Interviewer: The target is the Cryptic loci regulator 2 N-terminal domain-containing protein from Aureobasidium.

Target sequence: MSTIKVDLSAPIYPSDGTGIVPNKPNERVEPDDEILRALSHALNRKMREAAKAGIIALRDELGTAEYDFVGNLPSGYTYVRRGRAAPDTRRDIRIYGHPSGGFFESGAKFMPHVVAMMMLYPSYCCCKLCEQMRAIDARA

Starting minibinder: MRFVAFLHLEKKNGDEIVLAVNRLKNGRLYVNPQDADDGDIIEIESNDPDEIAEAFGVDPDDVREALRRAFQ

Folding the sequences together gives this model.
Amino acid sequence: MSTIKVDLSAPIYPSDGTGIVPNKPNERVEPDDEILRALSHALNRKMREAAKAGIIALRDELGTAEYDFVGNLPSGYTYVRRGRAAPDTRRDIRIYGHPSGGFFESGAKFMPHVVAMMMLYPSYCCCKLCEQMRAIDARA
Amino acid sequence: MRFVAFLHLEKKNGDEIVLAVNRLKNGRLYVNPQDADDGDIIEIESNDPDEIAEAFGVDPDDVREALRRAFQ
């Protein structure tokens, strides 16, 4: 078993992040390490599931390689925590920076977009925000 | 489409709403809120500040001013 360390902020990874956050008073920017751990978990789980189904072919070590995202999020992406109005004490996360101006609400939902950037094919991304952008652009 | 700006506006009940504004290829604006949960999003394609204001429950003069600043 091997672990591959990836710094998504490194210059070799393309990023479409805008660097723009709405700066809402109920949201606070958080350090990246928590969301990077969530991204690593989400990707490694997805790869294990695909390997069991026999449909993954990313590395020479298919189904045995694990990823450890280190450093920072892709350039232009910002991790925030969002408070909810009383009496709801639940706290959400948001990942801003997508070119649509939208956000991802979890590492699992951001993961397909991260993979598209790692694989150098962001224009083929199947994440919800990219699909919405393509659908809207097709109607315009 | 091209992201333009977030508009920070005030609803009639005093709560803040943040709208993302995108410009479409046809020149029209696509406006969507940043507070809605999945499946609750009301989105509008309109250049008309009165339509945008009605959709999101905000003052149309505030929409006019916010858009003016965003496109300066």

Designer: All structures and binding outcomes here are computed predictions, not measurements.

Interviewer: What does F6→M/Y30→F do to the binder?

Designer: The modelled interface deteriorates. The binder's F6 lies on a strand against target I20, V21, P22 and G101, while its Y30 meets target I136. The variant has no reliable pose, so losing either F6's ring or Y30's hydroxyl could be responsible.

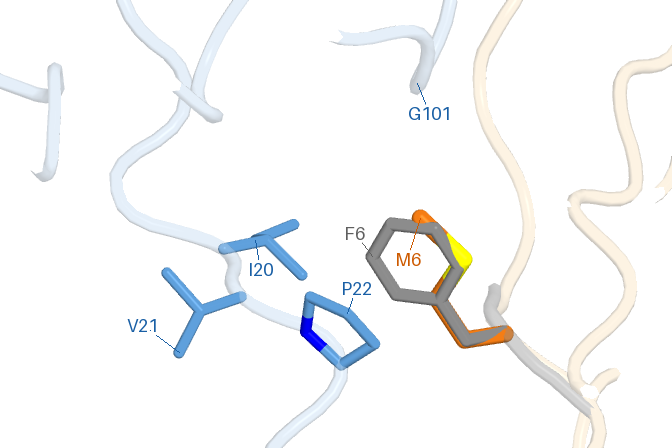
F6→M overlaid on the earlier pose near target I20, V21, P22 and G101, with the old side chain gray, the new one orange and target residues blue. These views use one predicted model apiece and draw its polar contacts as dashes; the discussion ignores those that don't recur across predictions.

Interviewer: And F6→D/Q34→S?

Designer: That ranks far lower, with no convincing placement. Aspartate puts a charge at a largely nonpolar contact, which probably suits this pose poorly. The binder's loop residue Q34 hydrogen-bonds to target K24 and R94 through its backbone, which serine retains, so its part is unclear.

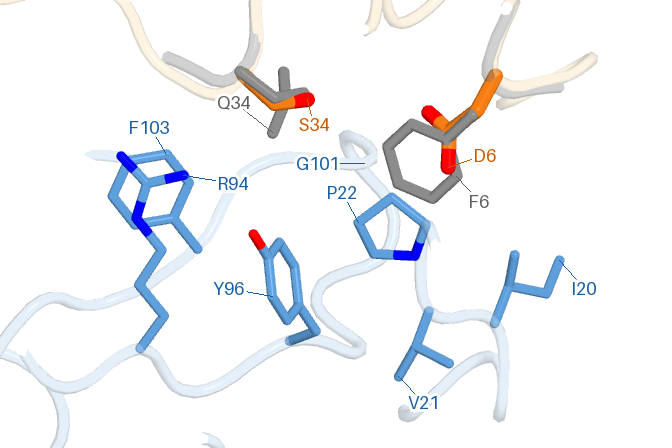
F6→D/Q34→S on the earlier pose, near target I20, P22 and R94.

Interviewer: What about F3→Q/D35→N?

Designer: It is predicted to be very damaging. The binder's F3 rests on target I20, S100 and G101, and its D35 forms a salt bridge with target K24. Giving up both a hydrophobic ring and a charge may explain why no clear pose emerges.

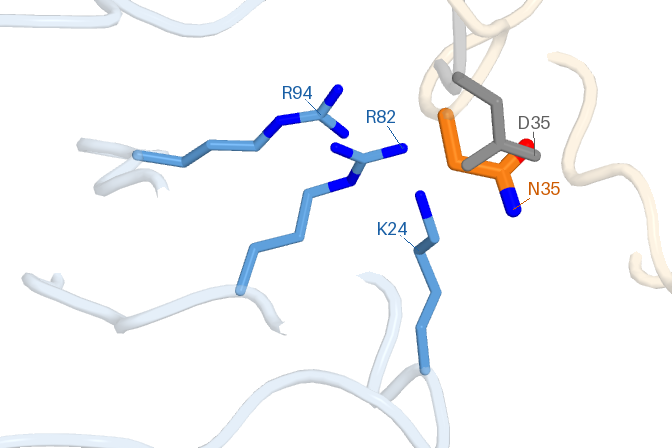
D35→N on the earlier pose, near target K24, R82 and R94.

Interviewer: How does L24→K/Y30→S/A36→Q fare?

Designer: It scores far below the running best, and its placement is uncertain. The binder's L24 and Y30 cover A140 and I136 on a target helix, where a charged lysine and a small serine are plausibly poor replacements. Its A36 only grazes target R94.

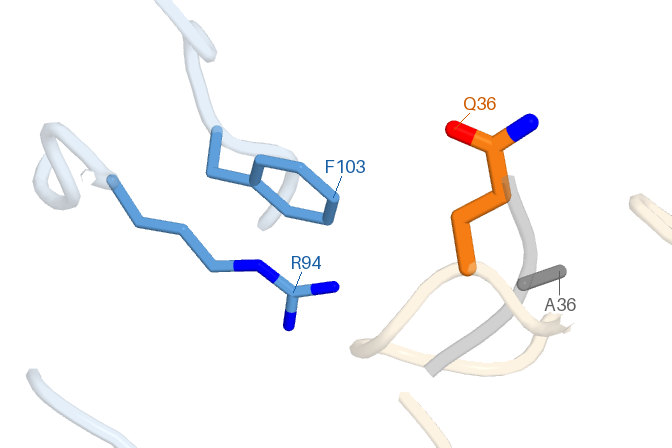
A36→Q on the earlier pose, near target R94 and F103.

Interviewer: The next round is Q34→R/D38→A.

Designer: This is computed to be unfavorable, without a dependable pose. The binder's D38 sits near the like-charged target E105 but also pairs with target K128, so alanine removes an attraction along with a repulsion. Arginine may also be unwelcome near target K24 and R94.

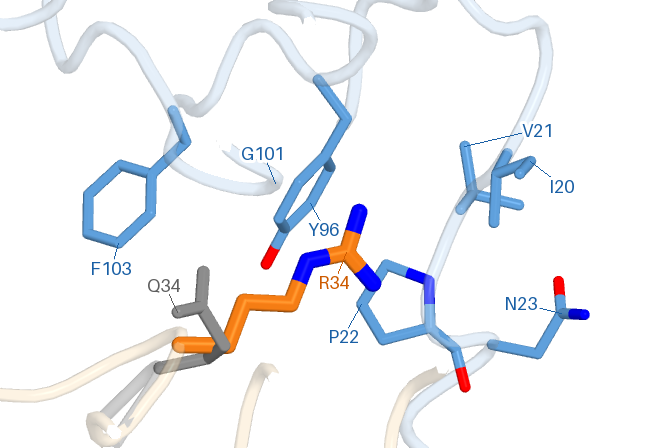
Q34→R on the earlier pose, near target P22, Y96 and G101.

Interviewer: What happens with M1→L/K25→W?

Designer: The modelled interface deteriorates sharply. The binder's M1 nestles against target S100, M133 and I136, and its backbone bonds to target D137. Branched leucine may fit less well than flexible methionine. The binder's K25 has no lasting contact, but with the pose unresolved, tryptophan cannot be cleared either.

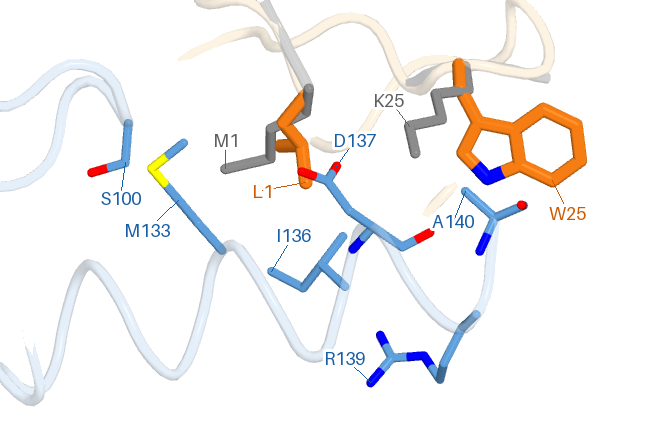
M1→L/K25→W on the earlier pose, near target M133, I136 and D137.

Interviewer: And F3→I/E16→Q?

Designer: It ranks far lower and finds no settled pose. Isoleucine keeps binder position 3 hydrophobic but lacks the flat ring that lies on target S100 and G101, so shape may matter. The binder's E16 only brushes target P25.

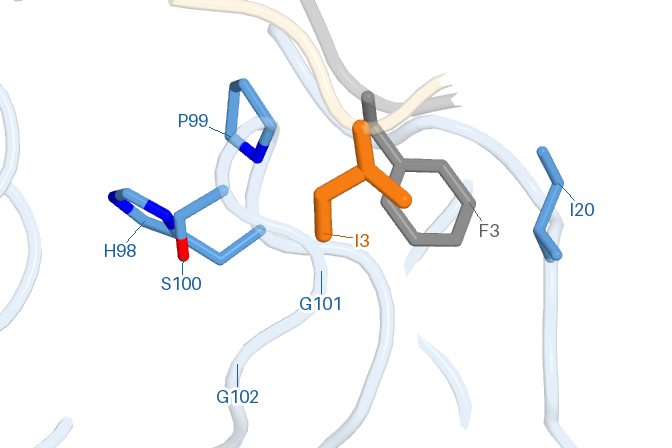
F3→I on the earlier pose, near target I20, S100 and G101.

Interviewer: What comes of F3→W/L24→F/K25→W?

Designer: The set is predicted to be highly damaging. All three side chains become bulky aromatics, which could crowd the contacts with target I20 and A140. With no trustworthy pose, that remains an inference.

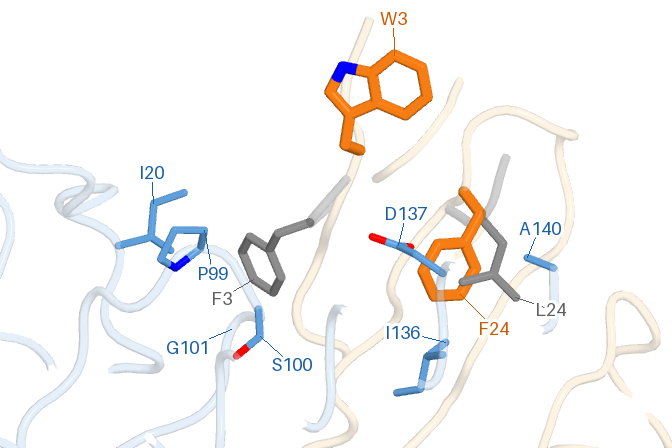
F3→W/L24→F on the earlier pose, near target I20, S100 and A140.

Interviewer: How about M1→Q/F6→Y/L24→T?

Designer: It scores far below the running best, with no firm placement. Binder positions 1 and 24 turn more polar where they face target M133, I136 and A140. Tyrosine preserves the ring at position 6, and its own effect cannot be separated here.

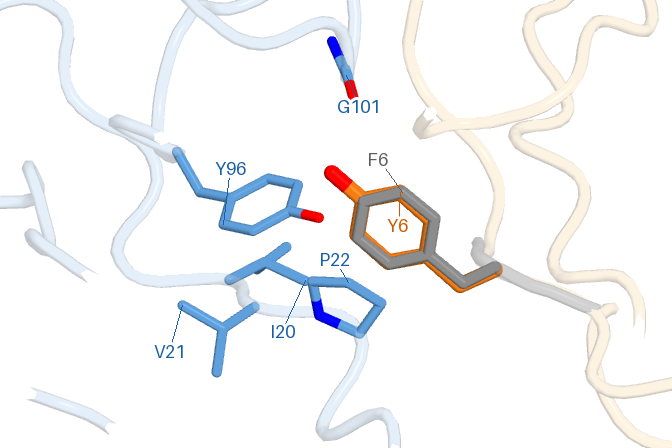
F6→Y on the earlier pose, near target I20, P22 and G101.

Interviewer: And M1→E/L24→E/Q34→R?

Designer: This is computed to be strongly unfavorable, and the pose is undetermined. Glutamates replace the binder's nonpolar contacts with the target helix, one near the acidic target D137. Burying charge there is probably costly, though the arginine may contribute.

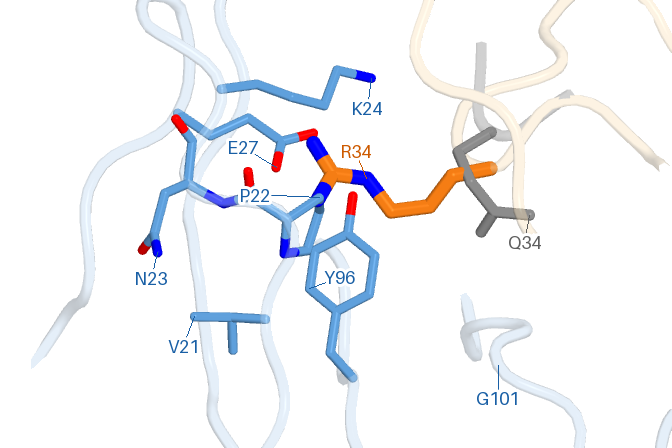
Q34→R on the earlier pose, near target P22, K24 and Y96.

Interviewer: What does F6→D/P33→E/Q34→Y give?

Designer: It is predicted to be tolerated, ranking about level, but in a different pose. The binder's D6 leaves the old patch and hydrogen-bonds to target H41. Its E33 pairs with target R90, where proline had no steady partner. Its Y34 bonds to target R37 and leans on that residue, A38 and H41. This says little about the original site, and the starting design remains the running best.

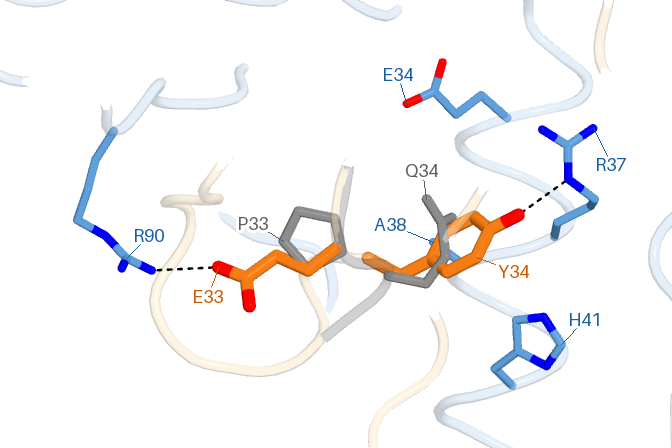
P33→E/Q34→Y with the old binder laid onto the new pose, near target R37, H41 and R90.

Interviewer: Next comes E16→M/V18→Q/Q34→W.

Designer: The modelled interface deteriorates greatly, leaving no credible pose. The binder's V18 packs against target K24, and polar glutamine may do that less well. Tryptophan adds bulk to the binder's loop, while position 16 has little contact to lose.

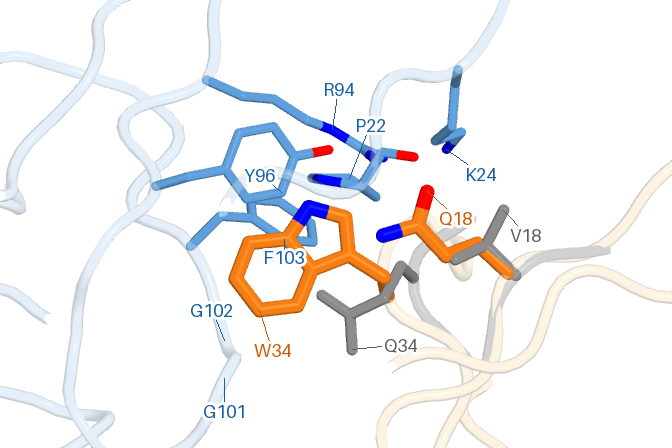
V18→Q/Q34→W on the earlier pose, near target K24, R94 and Y96.

Interviewer: And Q34→W/A36→Q?

Designer: That ranks lower, again without a reliable placement. Both substitutions enlarge the binder loop facing target R94, so crowding is possible, but neither is tested alone.

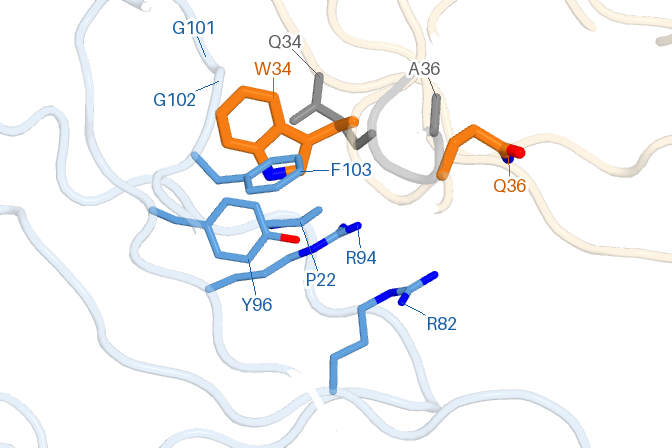
Q34→W/A36→Q on the earlier pose, near target R94, Y96 and F103.

Interviewer: What about F6→Y/R69→E?

Designer: The modelled interface improves, and both substitutions enter the running best. The binder's Y6 keeps the packing against target I20, V21, P22 and G101 and adds a hydrogen bond to that glycine's backbone. Binder position 69, on a helix, has no stable contact before or after. The hydroxyl is a plausible cause, though not isolated, and the earlier tyrosine variant may have suffered from its companion substitutions.

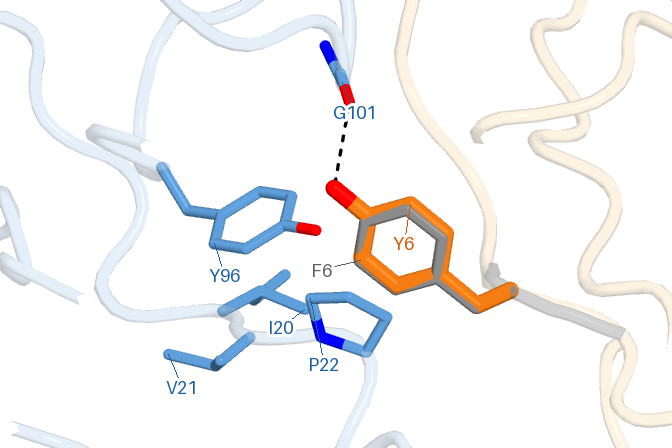
F6→Y near target I20, V21, P22 and G101.

Interviewer: How does N26→L/Q34→I do?

Designer: It scores far below the new running best, with no clear pose. In that design the binder's Q34 hydrogen-bonds to the backbone of target G101, which an isoleucine side chain cannot do. Leucine also alters the binder loop resting on target A140.

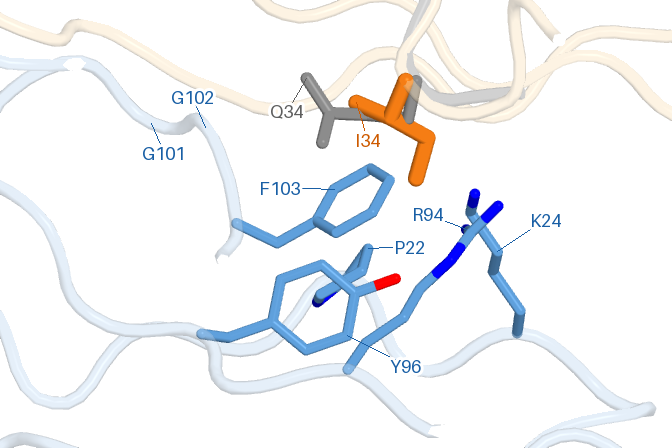
Q34→I on the earlier pose, near target Y96, G101 and F103.

Interviewer: And A20→R/Q34→N?

Designer: The pair is predicted to be highly advantageous, and both are carried forward. The binder's A20 has no steady contact, whereas arginine reaches from that strand to lie on target G101 and G102. The shorter N34 hydrogen-bonds to target Y96 in place of G101. The new contacts seem to outweigh the loss of binder H8's packing on target P22, though the credit cannot be divided.

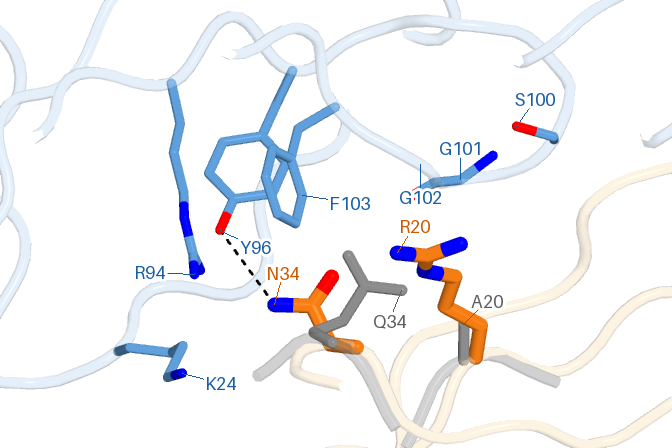
A20→R/Q34→N near target Y96, G101 and G102.

Interviewer: What does F3→W/L24→I/Y30→M do?

Designer: It ranks far lower and cannot be placed with confidence. The binder's contacts with target I20, A140 and I136 all stay hydrophobic but change shape, suggesting that hydrophobicity alone is not enough.

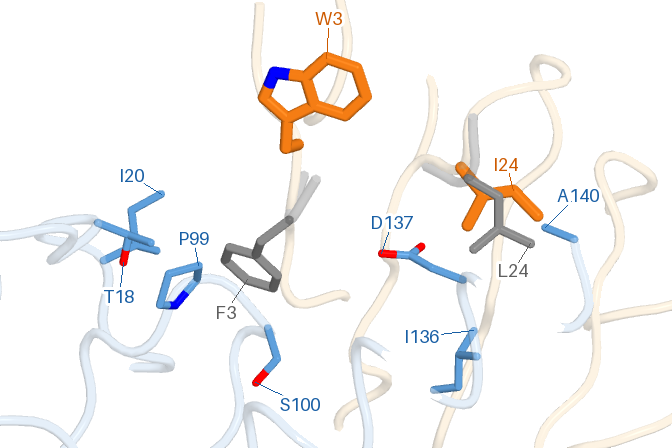
F3→W/L24→I on the earlier pose, near target I20, I136 and A140.

Interviewer: And E10→K/A36→P/E45→V?

Designer: This scores above the running best, and all three are kept. None of these binder positions holds a steady target contact before or after, so contacts do not explain the gain. Proline might stiffen the loop, but that is speculation.

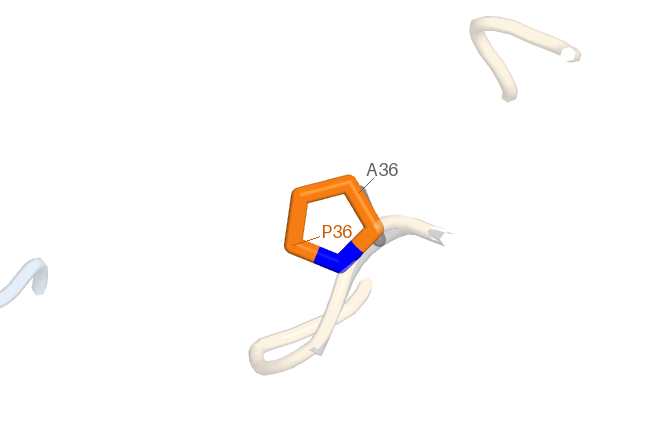
A36→P, with no target residue close enough to be drawn.

Interviewer: Which design is best overall?

Designer: That one, carrying F6→Y/E10→K/A20→R/Q34→N/A36→P/E45→V/R69→E. It ranks far above the start, with a confidently predicted interface.

Final sequence: MRFVAYLHLKKKNGDEIVLRVNRLKNGRLYVNPNDPDDGDIIEIVSNDPDEIAEAFGVDPDDVREALREAFQ

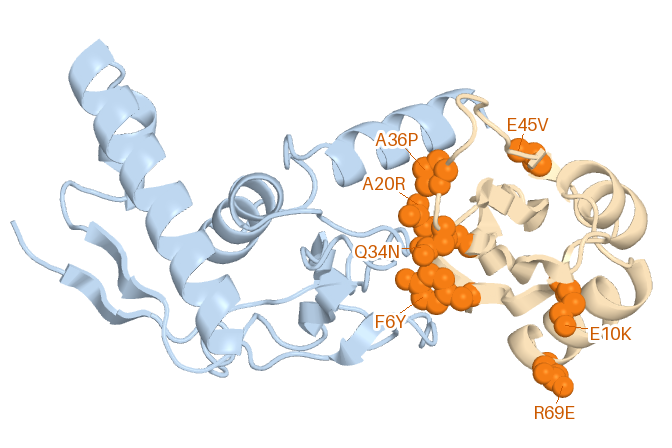
The final complex, with the target pale blue, the binder pale orange and side chains that differ from the start as orange spheres.

Interviewer: What does this target want from a binder?

Designer: The predictions favor aromatic rings against the target loops around I20 and G101: phenylalanine at binder position 3, and tyrosine at 6, which adds a hydrogen bond. They also favor keeping the binder's M1, L24 and Y30 against the target helix from M133 to A140, and its V18 against target K24.

Polar contacts complete the modelled interface. The binder's H8, R20 and N22 bond to the target backbone at P22, G101 and S100 respectively, and its small amide N34 bonds to target Y96. The binder's D35 pairs with target K24 and R94, and its E43 with target R139.

At this site, the predictions argue against charging or reshaping the nonpolar contacts at binder positions 1, 3, 24 and 30, losing the ring at 6, or putting bulky or hydrophobic side chains at 34. Because the substitutions come in groups, each of these preferences is an inference.